A nanobody against a bacterial PTS sugar transporter subunit IIA

This site on the bacterial PTS sugar transporter subunit IIA mixes nonpolar side chains with arginines and lysines, across helices and neighboring loops. A binder has to cover the greasy parts while leaving the charged groups with water or a polar partner. All structures and binding changes described here come from computer prediction, with no laboratory measurement.

Target sequence: MTLAEILNEDVIEVALKAKNKEEVLVEMVDLLKKGGKIKDKEEILRVVKSREELMSTAIGNGIAIPHGRSNCIDKVVAAFGKSEEGIEDFSSSDKKPVYLIFLLVVPEDNSGVNVKVLARISRLLKHNYFRELLIKTKTSQEVLSLIKKEEAKHL

Starting nanobody sequence: EVQLQESGGGLVQAGGSLRLSCAASGSISNYDAAGWYRQAPGKQREVVAVIFFFGLTMYVDSVKGRFTISRDNAKNTVYLQMNSLKPEDTAVYYCNVLRGFGPDGEEWGKGTLVTVSS

Modelled complex:
Amino acid sequence: MTLAEILNEDVIEVALKAKNKEEVLVEMVDLLKKGGKIKDKEEILRVVKSREELMSTAIGNGIAIPHGRSNCIDKVVAAFGKSEEGIEDFSSSDKKPVYLIFLLVVPEDNSGVNVKVLARISRLLKHNYFRELLIKTKTSQEVLSLIKKEEAKHL
Amino acid sequence: EVQLQESGGGLVQAGGSLRLSCAASGSISNYDAAGWYRQAPGKQREVVAVIFFFGLTMYVDSVKGRFTISRDNAKNTVYLQMNSLKPEDTAVYYCNVLRGFGPDGEEWGKGTLVTVSS
Repeated sequence: MTLAEILNEDVIEVALKAKNKEEVLVEMVDLLKKGGKIKDKEEILRVVKSREELMSTAIGNGIAIPHGRSNCIDKVVAAFGKSEEGIEDFSSSDKKPVYLIFLLVVPEDNSGVNVKVLARISRLLKHNYFRELLIKTKTSQEVLSLIKKEEAKHL
Repeated sequence: EVQLQESGGGLVQAGGSLRLSCAASGSISNYDAAGWYRQAPGKQREVVAVIFFFGLTMYVDSVKGRFTISRDNAKNTVYLQMNSLKPEDTAVYYCNVLRGFGPDGEEWGKGTLVTVSS
């Protein structure tokens, strides 16, 4: 399962309006709902917030990967968002603002499918070159094209 | 190709602690994720804890607050500290690493048995 298979233009926002962590989580979950990926945005927001409260999902280098598990979905869903101004209250260990956000929600199961999806996001984002390309995107289609191209290099 | 060897399993009384180690034959700093899975008799293998390349960790709900995953890249070793053990934690514990999407992108250890007596 690739990110290109679970993302589409409807769950990609290149200019998030949110100005803080709470607003980012709300806007990203709303993006999933508007894209037809979830039905119960309040439950999804709850599980994502609950995970974020345990320990920040900001991983440095301007990236956060908010995520959660829920019985309300039957397949992996994801959204991508970019903040042009940066979000400062994610409490990243490197103290940099967060500009790139991948929201991931997975069905409740113990098979480890969420591990593989999180590992794919991690692999793509560990390269500074790719992060810089994502920062420069202006459309959701550009984001999808970049993700498809980068994943294909590793198949 | 890397080989994984688990150690640290054994018999322990409920409430006790064990530390599992997974030694890799090569560098683990290149892996996207490393972690522990477990399989109890008659059940499917389930994820227990994972540590990702950049330090993010993930735990199954039943072990949160009791188990801690960590790694030592200099020793090419992943650890699972298991505290406040319960009989339902009894299982064979397997080390797992992920790298790449290719056919050899996932490696498993042979497993180590943990038995928690009441």

Residues are numbered sequentially along each chain, without an antibody numbering scheme. Each design makes one swap in the working design, the best one so far, and is compared with it.

The first swap is N30S in the binder's CDR1, where Asn30 only grazes target Lys126. Predicted binding is about the same, and the swap is set aside. Serine grazes the same lysine, so neither side chain seems to contribute much.

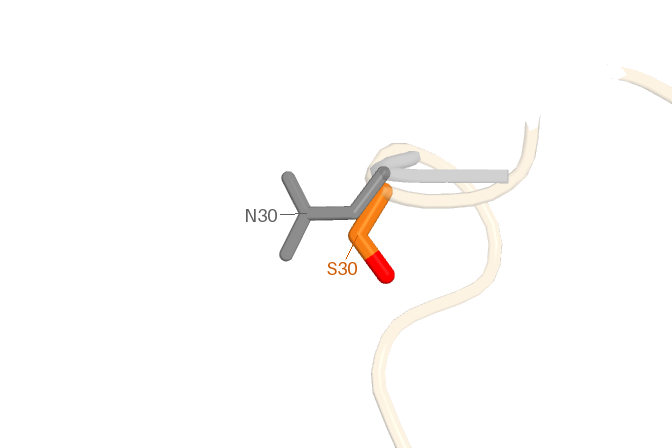
The N30S swap, with the old side chain gray and the new one orange; target residues, blue in these close-ups, are too distant to appear here. Dashes in these pictures mark polar contacts in a single prediction; the discussion ignores those that don't recur across predictions.

F101Y adds a hydroxyl to a CDR3 ring that rests against target Arg120, Arg123, His154 and Leu155. The calculation favors it, and it joins the working design. Tyrosine keeps all but the Arg123 contact and forms a hydrogen bond to target Glu151, while binder Phe54 picks up target Leu125 and Lys126. The likely benefit is a polar link added with little sacrifice of packing.

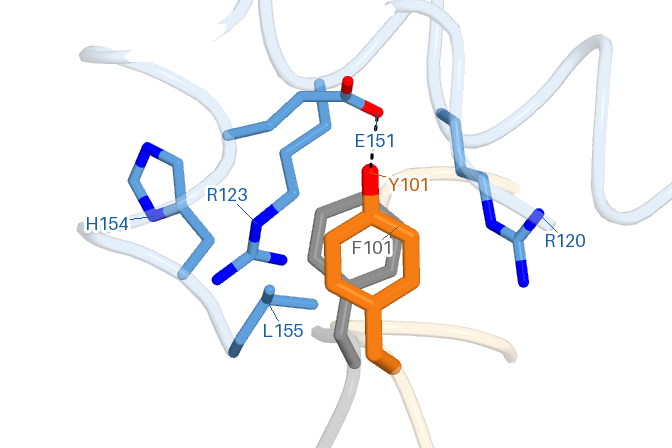
F101Y with target Arg120, Arg123, Glu151, His154 and Leu155.

In CDR1, A33W replaces an alanine that lightly touches target Ala119. The result is a large predicted loss, and alanine stays. The model no longer places the binder with confidence, so the new contacts are unknown. An indole may simply be too big for this position.

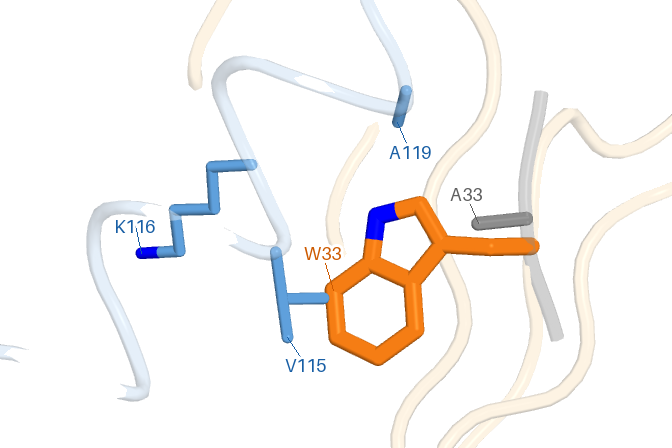
A33W with target Val115, Lys116 and Ala119.

Y101L puts a branched aliphatic side chain in place of the tyrosine that contacts target Arg120, His154, Leu155 and Glu151. Predicted binding is weaker, so Tyr101 remains. Leucine retains only Arg120. It probably lacks the reach and flat face needed for the other contacts, and it has no group that can hydrogen-bond to the glutamate.

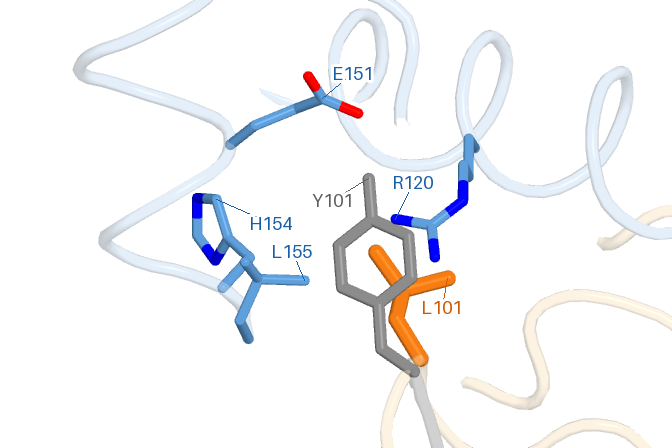
Y101L with target Arg120, Glu151, His154 and Leu155.

F54E brings a negative charge to CDR2, where Phe54 lies against target Ile59, Leu125 and Lys126. It is predicted to be tolerated, with no gain, and is not kept. Glutamate holds Ile59 and Lys126 but drops Leu125, and CDR3 trades some contacts for others. The aromatic ring appears dispensable, perhaps because the nearby lysine makes an acid acceptable.

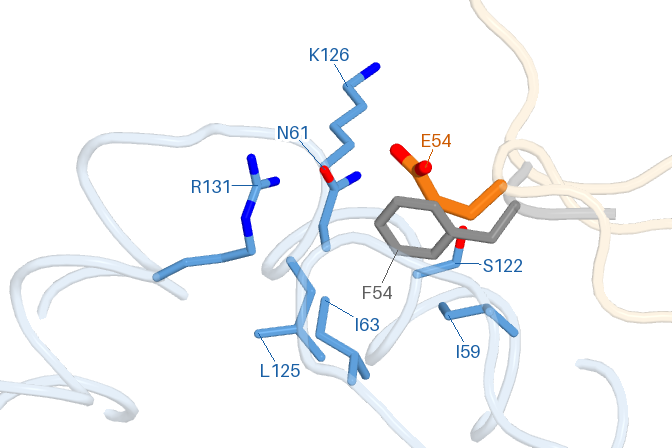
F54E with target Ile59, Ser122, Leu125 and Lys126.

G100S gives a side chain to a CDR3 glycine that just brushes target Arg123. The calculation has no real preference, and glycine stays. Serine packs against target Ala119 and Arg120 and makes a backbone hydrogen bond to the latter. However, binder Arg99 loses its backbone bond to target Arg123 and binder Glu106 its salt bridge to target Lys116, so gains and losses may cancel.

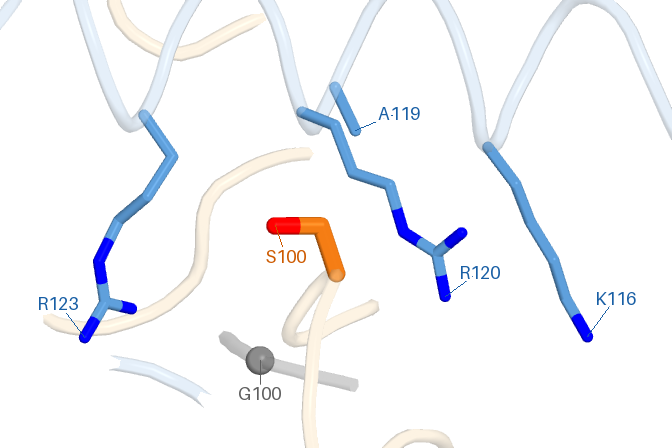
G100S with target Lys116, Ala119, Arg120 and Arg123.

With F54M, a flexible thioether replaces the binder ring that touches target Ile59, Leu125 and Lys126. Predicted binding is essentially unchanged, as is the working design. Methionine contacts target Ile59 and Ile63, and binder Arg99 loses its bond to target Arg123. One set of nonpolar contacts seems to stand in for another.

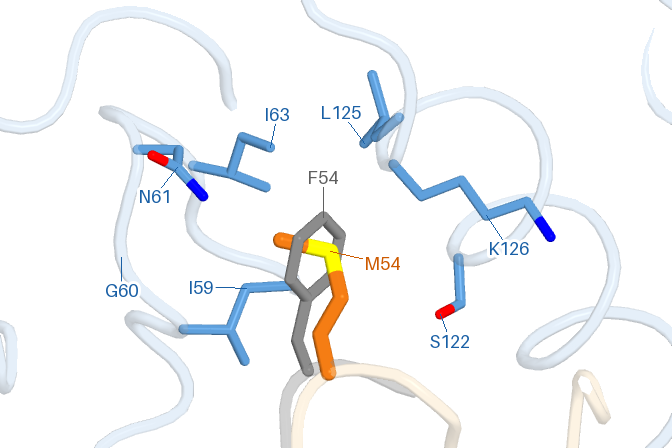
F54M with target Ile59, Ile63, Leu125 and Lys126.

D32W changes a CDR1 aspartate that packs against target Ala119 and Arg123 and forms salt bridges with Arg123 and Lys126. This design is less likely to bind, by the model, and is dropped. Tryptophan touches target Ala119, Arg120 and Arg123, but both salt bridges go, as do contacts from binder Leu56 and Arg99. Extra surface apparently cannot replace charge pairing on this basic patch.

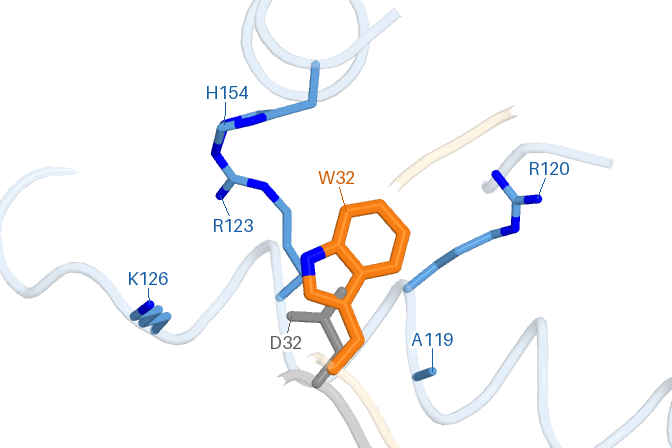
D32W with target Ala119, Arg120, Arg123 and Lys126.

M58I alters a CDR2 methionine that leans on target Val115. The swap is predicted to be advantageous and is carried forward alongside F101Y. Isoleucine makes only faint contacts with target His67, Asn114, Val115 and Leu118, which do not explain the gain. One possibility is that its stiffer, beta-branched side chain steadies this stretch of the binder.

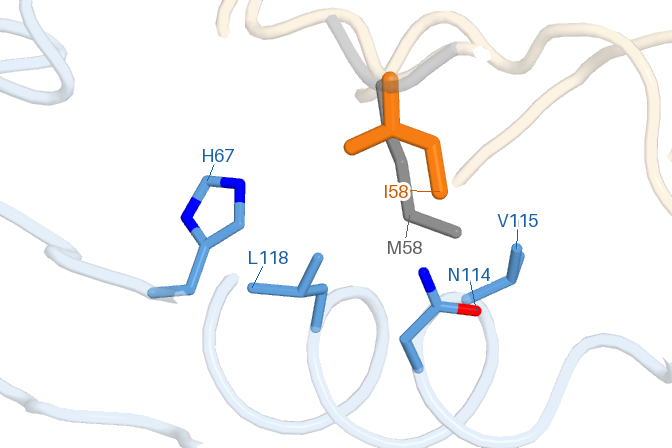
M58I with target His67, Asn114, Val115 and Leu118.

D32G removes the binder side chain that forms salt bridges with target Arg123 and Lys126. The calculation strongly disfavors it, and aspartate is retained. Glycine hardly reaches target Ala119 and Ser122, and binder Phe54 loses target Leu125 and Lys126. Since both a larger and a smaller neutral residue fare worse, the carboxylate is probably what matters, though glycine may also loosen the loop.

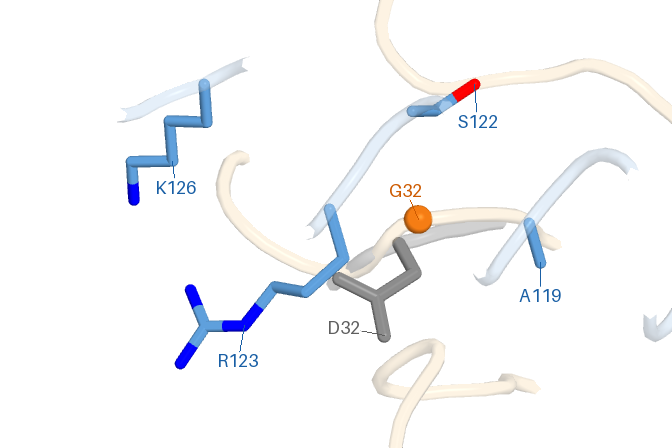
D32G with target Ala119, Ser122, Arg123 and Lys126.

N30D turns the binder amide at the fringe of target Lys126 into an acid. It makes no appreciable predicted difference and is left out. Aspartate stays just as marginally in touch, likely too far away for useful charge pairing.

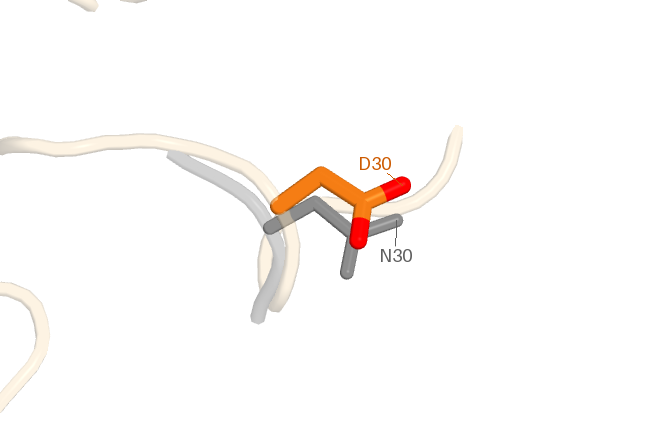
The N30D swap, with no target residue near enough to draw.

In CDR2, L56G takes away a leucine that sits against target Thr57, Ile59 and His67. Predicted binding is much weaker, so leucine stays. Glycine has no stable contact with the target. Binder Phe54 also loses target Leu125 and Lys126, and binder Thr57 loses its backbone hydrogen bond to target Arg51. The leucine appears to anchor the surrounding loop.

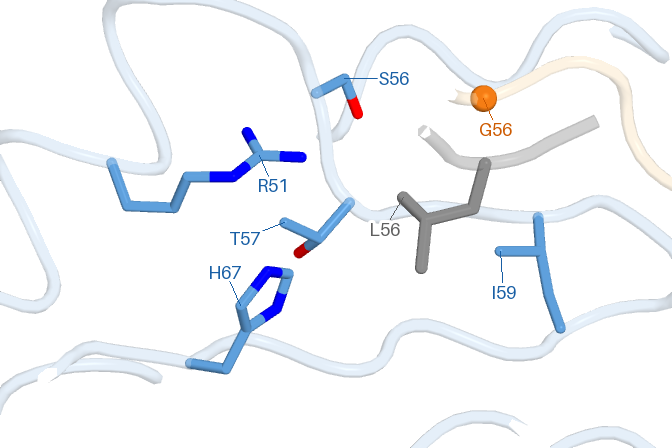
L56G with target Arg51, Thr57, Ile59 and His67.

F54I substitutes a compact, branched side chain for the binder ring that meets target Ile59, Leu125 and Lys126. It gives a predicted gain and enters the working design. Isoleucine packs on target Ile59, Ser122 and Lys126, with a backbone hydrogen bond to Ser122. Binder Leu56 now reaches target Ile65 and Leu118, and binder Ile58 settles against Leu118. This seems to outweigh losing the links from binder Asp32 to target Lys126 and from binder Glu46 to target Asn110. Because methionine and glutamate bring no gain, shape probably counts for more than hydrophobicity alone.

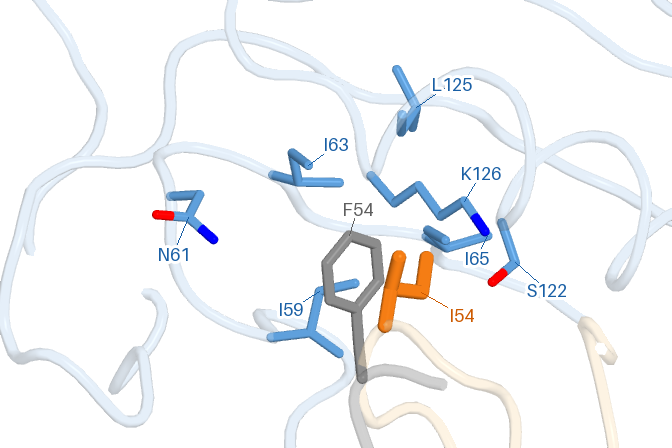
F54I with target Ile59, Ile65, Ser122, Leu125 and Lys126.

T57P changes the CDR2 threonine whose backbone hydrogen-bonds to target Arg51. It is predicted to be damaging and is rejected. Proline touches target Met55, but the hydrogen bond disappears and binder Leu56 slips off target Leu118. Proline lacks an amide hydrogen and restricts the backbone, either of which could account for the loss.

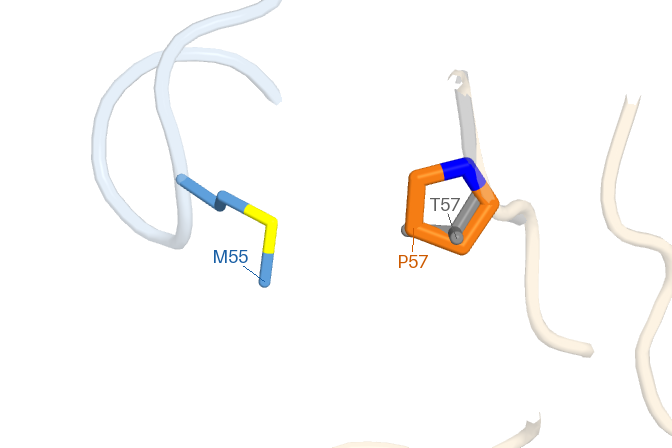
T57P with target Met55.

L56M puts an unbranched chain in place of the binder leucine now contacting target Thr57, Ile59, Ile65, His67 and Leu118. A large predicted loss follows, and Leu56 is kept. Methionine gives up target Thr57 and His67. The backbone bonds from binder Ile54 to target Ser122 and from binder Gly100 to target Arg120 also vanish, although the Asp32 and Glu46 links lost with F54I return. Together with the glycine result, this suggests a pocket that needs leucine's particular shape.

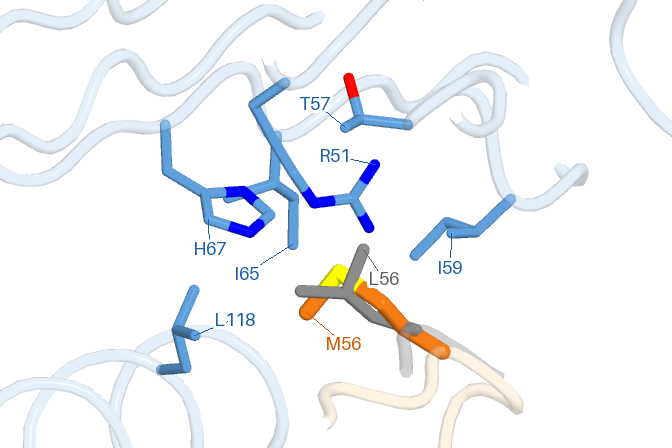
L56M with target Thr57, Ile59, Ile65, His67 and Leu118.

N30E places a longer, acidic side chain at binder Asn30, which now makes a backbone hydrogen bond to target Arg123. The model rates binding about level, and asparagine stays. Glutamate only skims Arg123. As with serine and aspartate, side-chain identity seems unimportant at this edge.

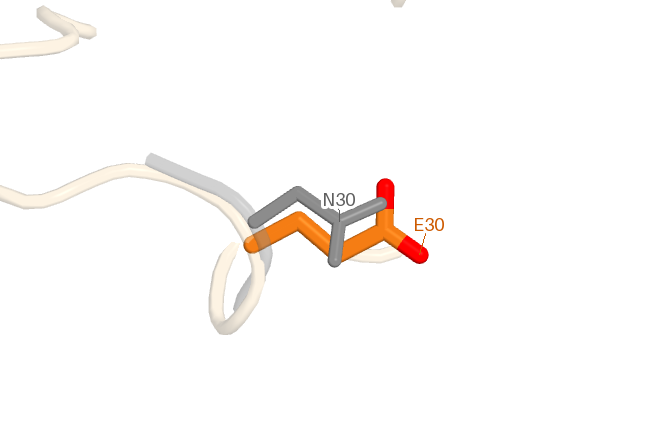
The N30E swap, with no target residue close enough to show.

The best design overall carries F101Y, M58I and F54I. Its predicted binding is much stronger than that of the starting nanobody, and the interface is modelled with confidence.

Best design sequence: EVQLQESGGGLVQAGGSLRLSCAASGSISNYDAAGWYRQAPGKQREVVAVIFFIGLTIYVDSVKGRFTISRDNAKNTVYLQMNSLKPEDTAVYYCNVLRGYGPDGEEWGKGTLVTVSS

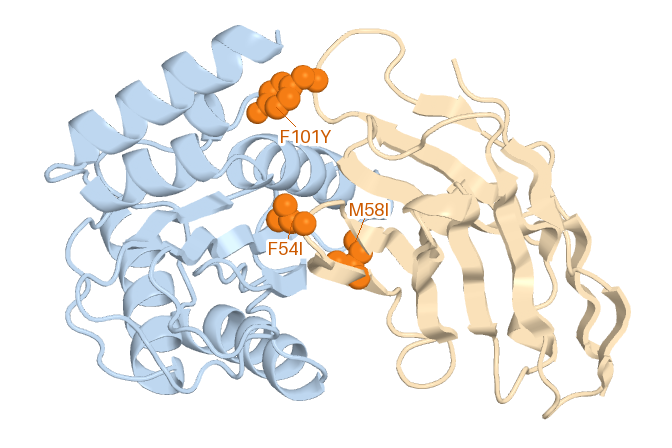
The whole final complex, with the target pale blue, the binder pale orange and the side chains changed from the start as orange spheres.

For this target, the predictions favor branched nonpolar side chains in CDR2: Leu56 against target Thr57, Ile59, Ile65, His67 and Leu118, flanked by Ile54 and Ile58. Binder Val50, Phe52 and Phe53 also contact the target, but are never varied. On the polar side, the predictions favor the acid of binder Asp32 facing target Arg123, and the ring and hydroxyl of binder Tyr101 reaching target His154, Leu155 and Glu151. Binder position 30 accepts several polar residues, and position 100 takes glycine or serine. The changes to avoid in the binder, by the model, are bulk at 33, loss of the acid at 32, glycine or methionine at 56, proline at 57 and loss of the ring at 101.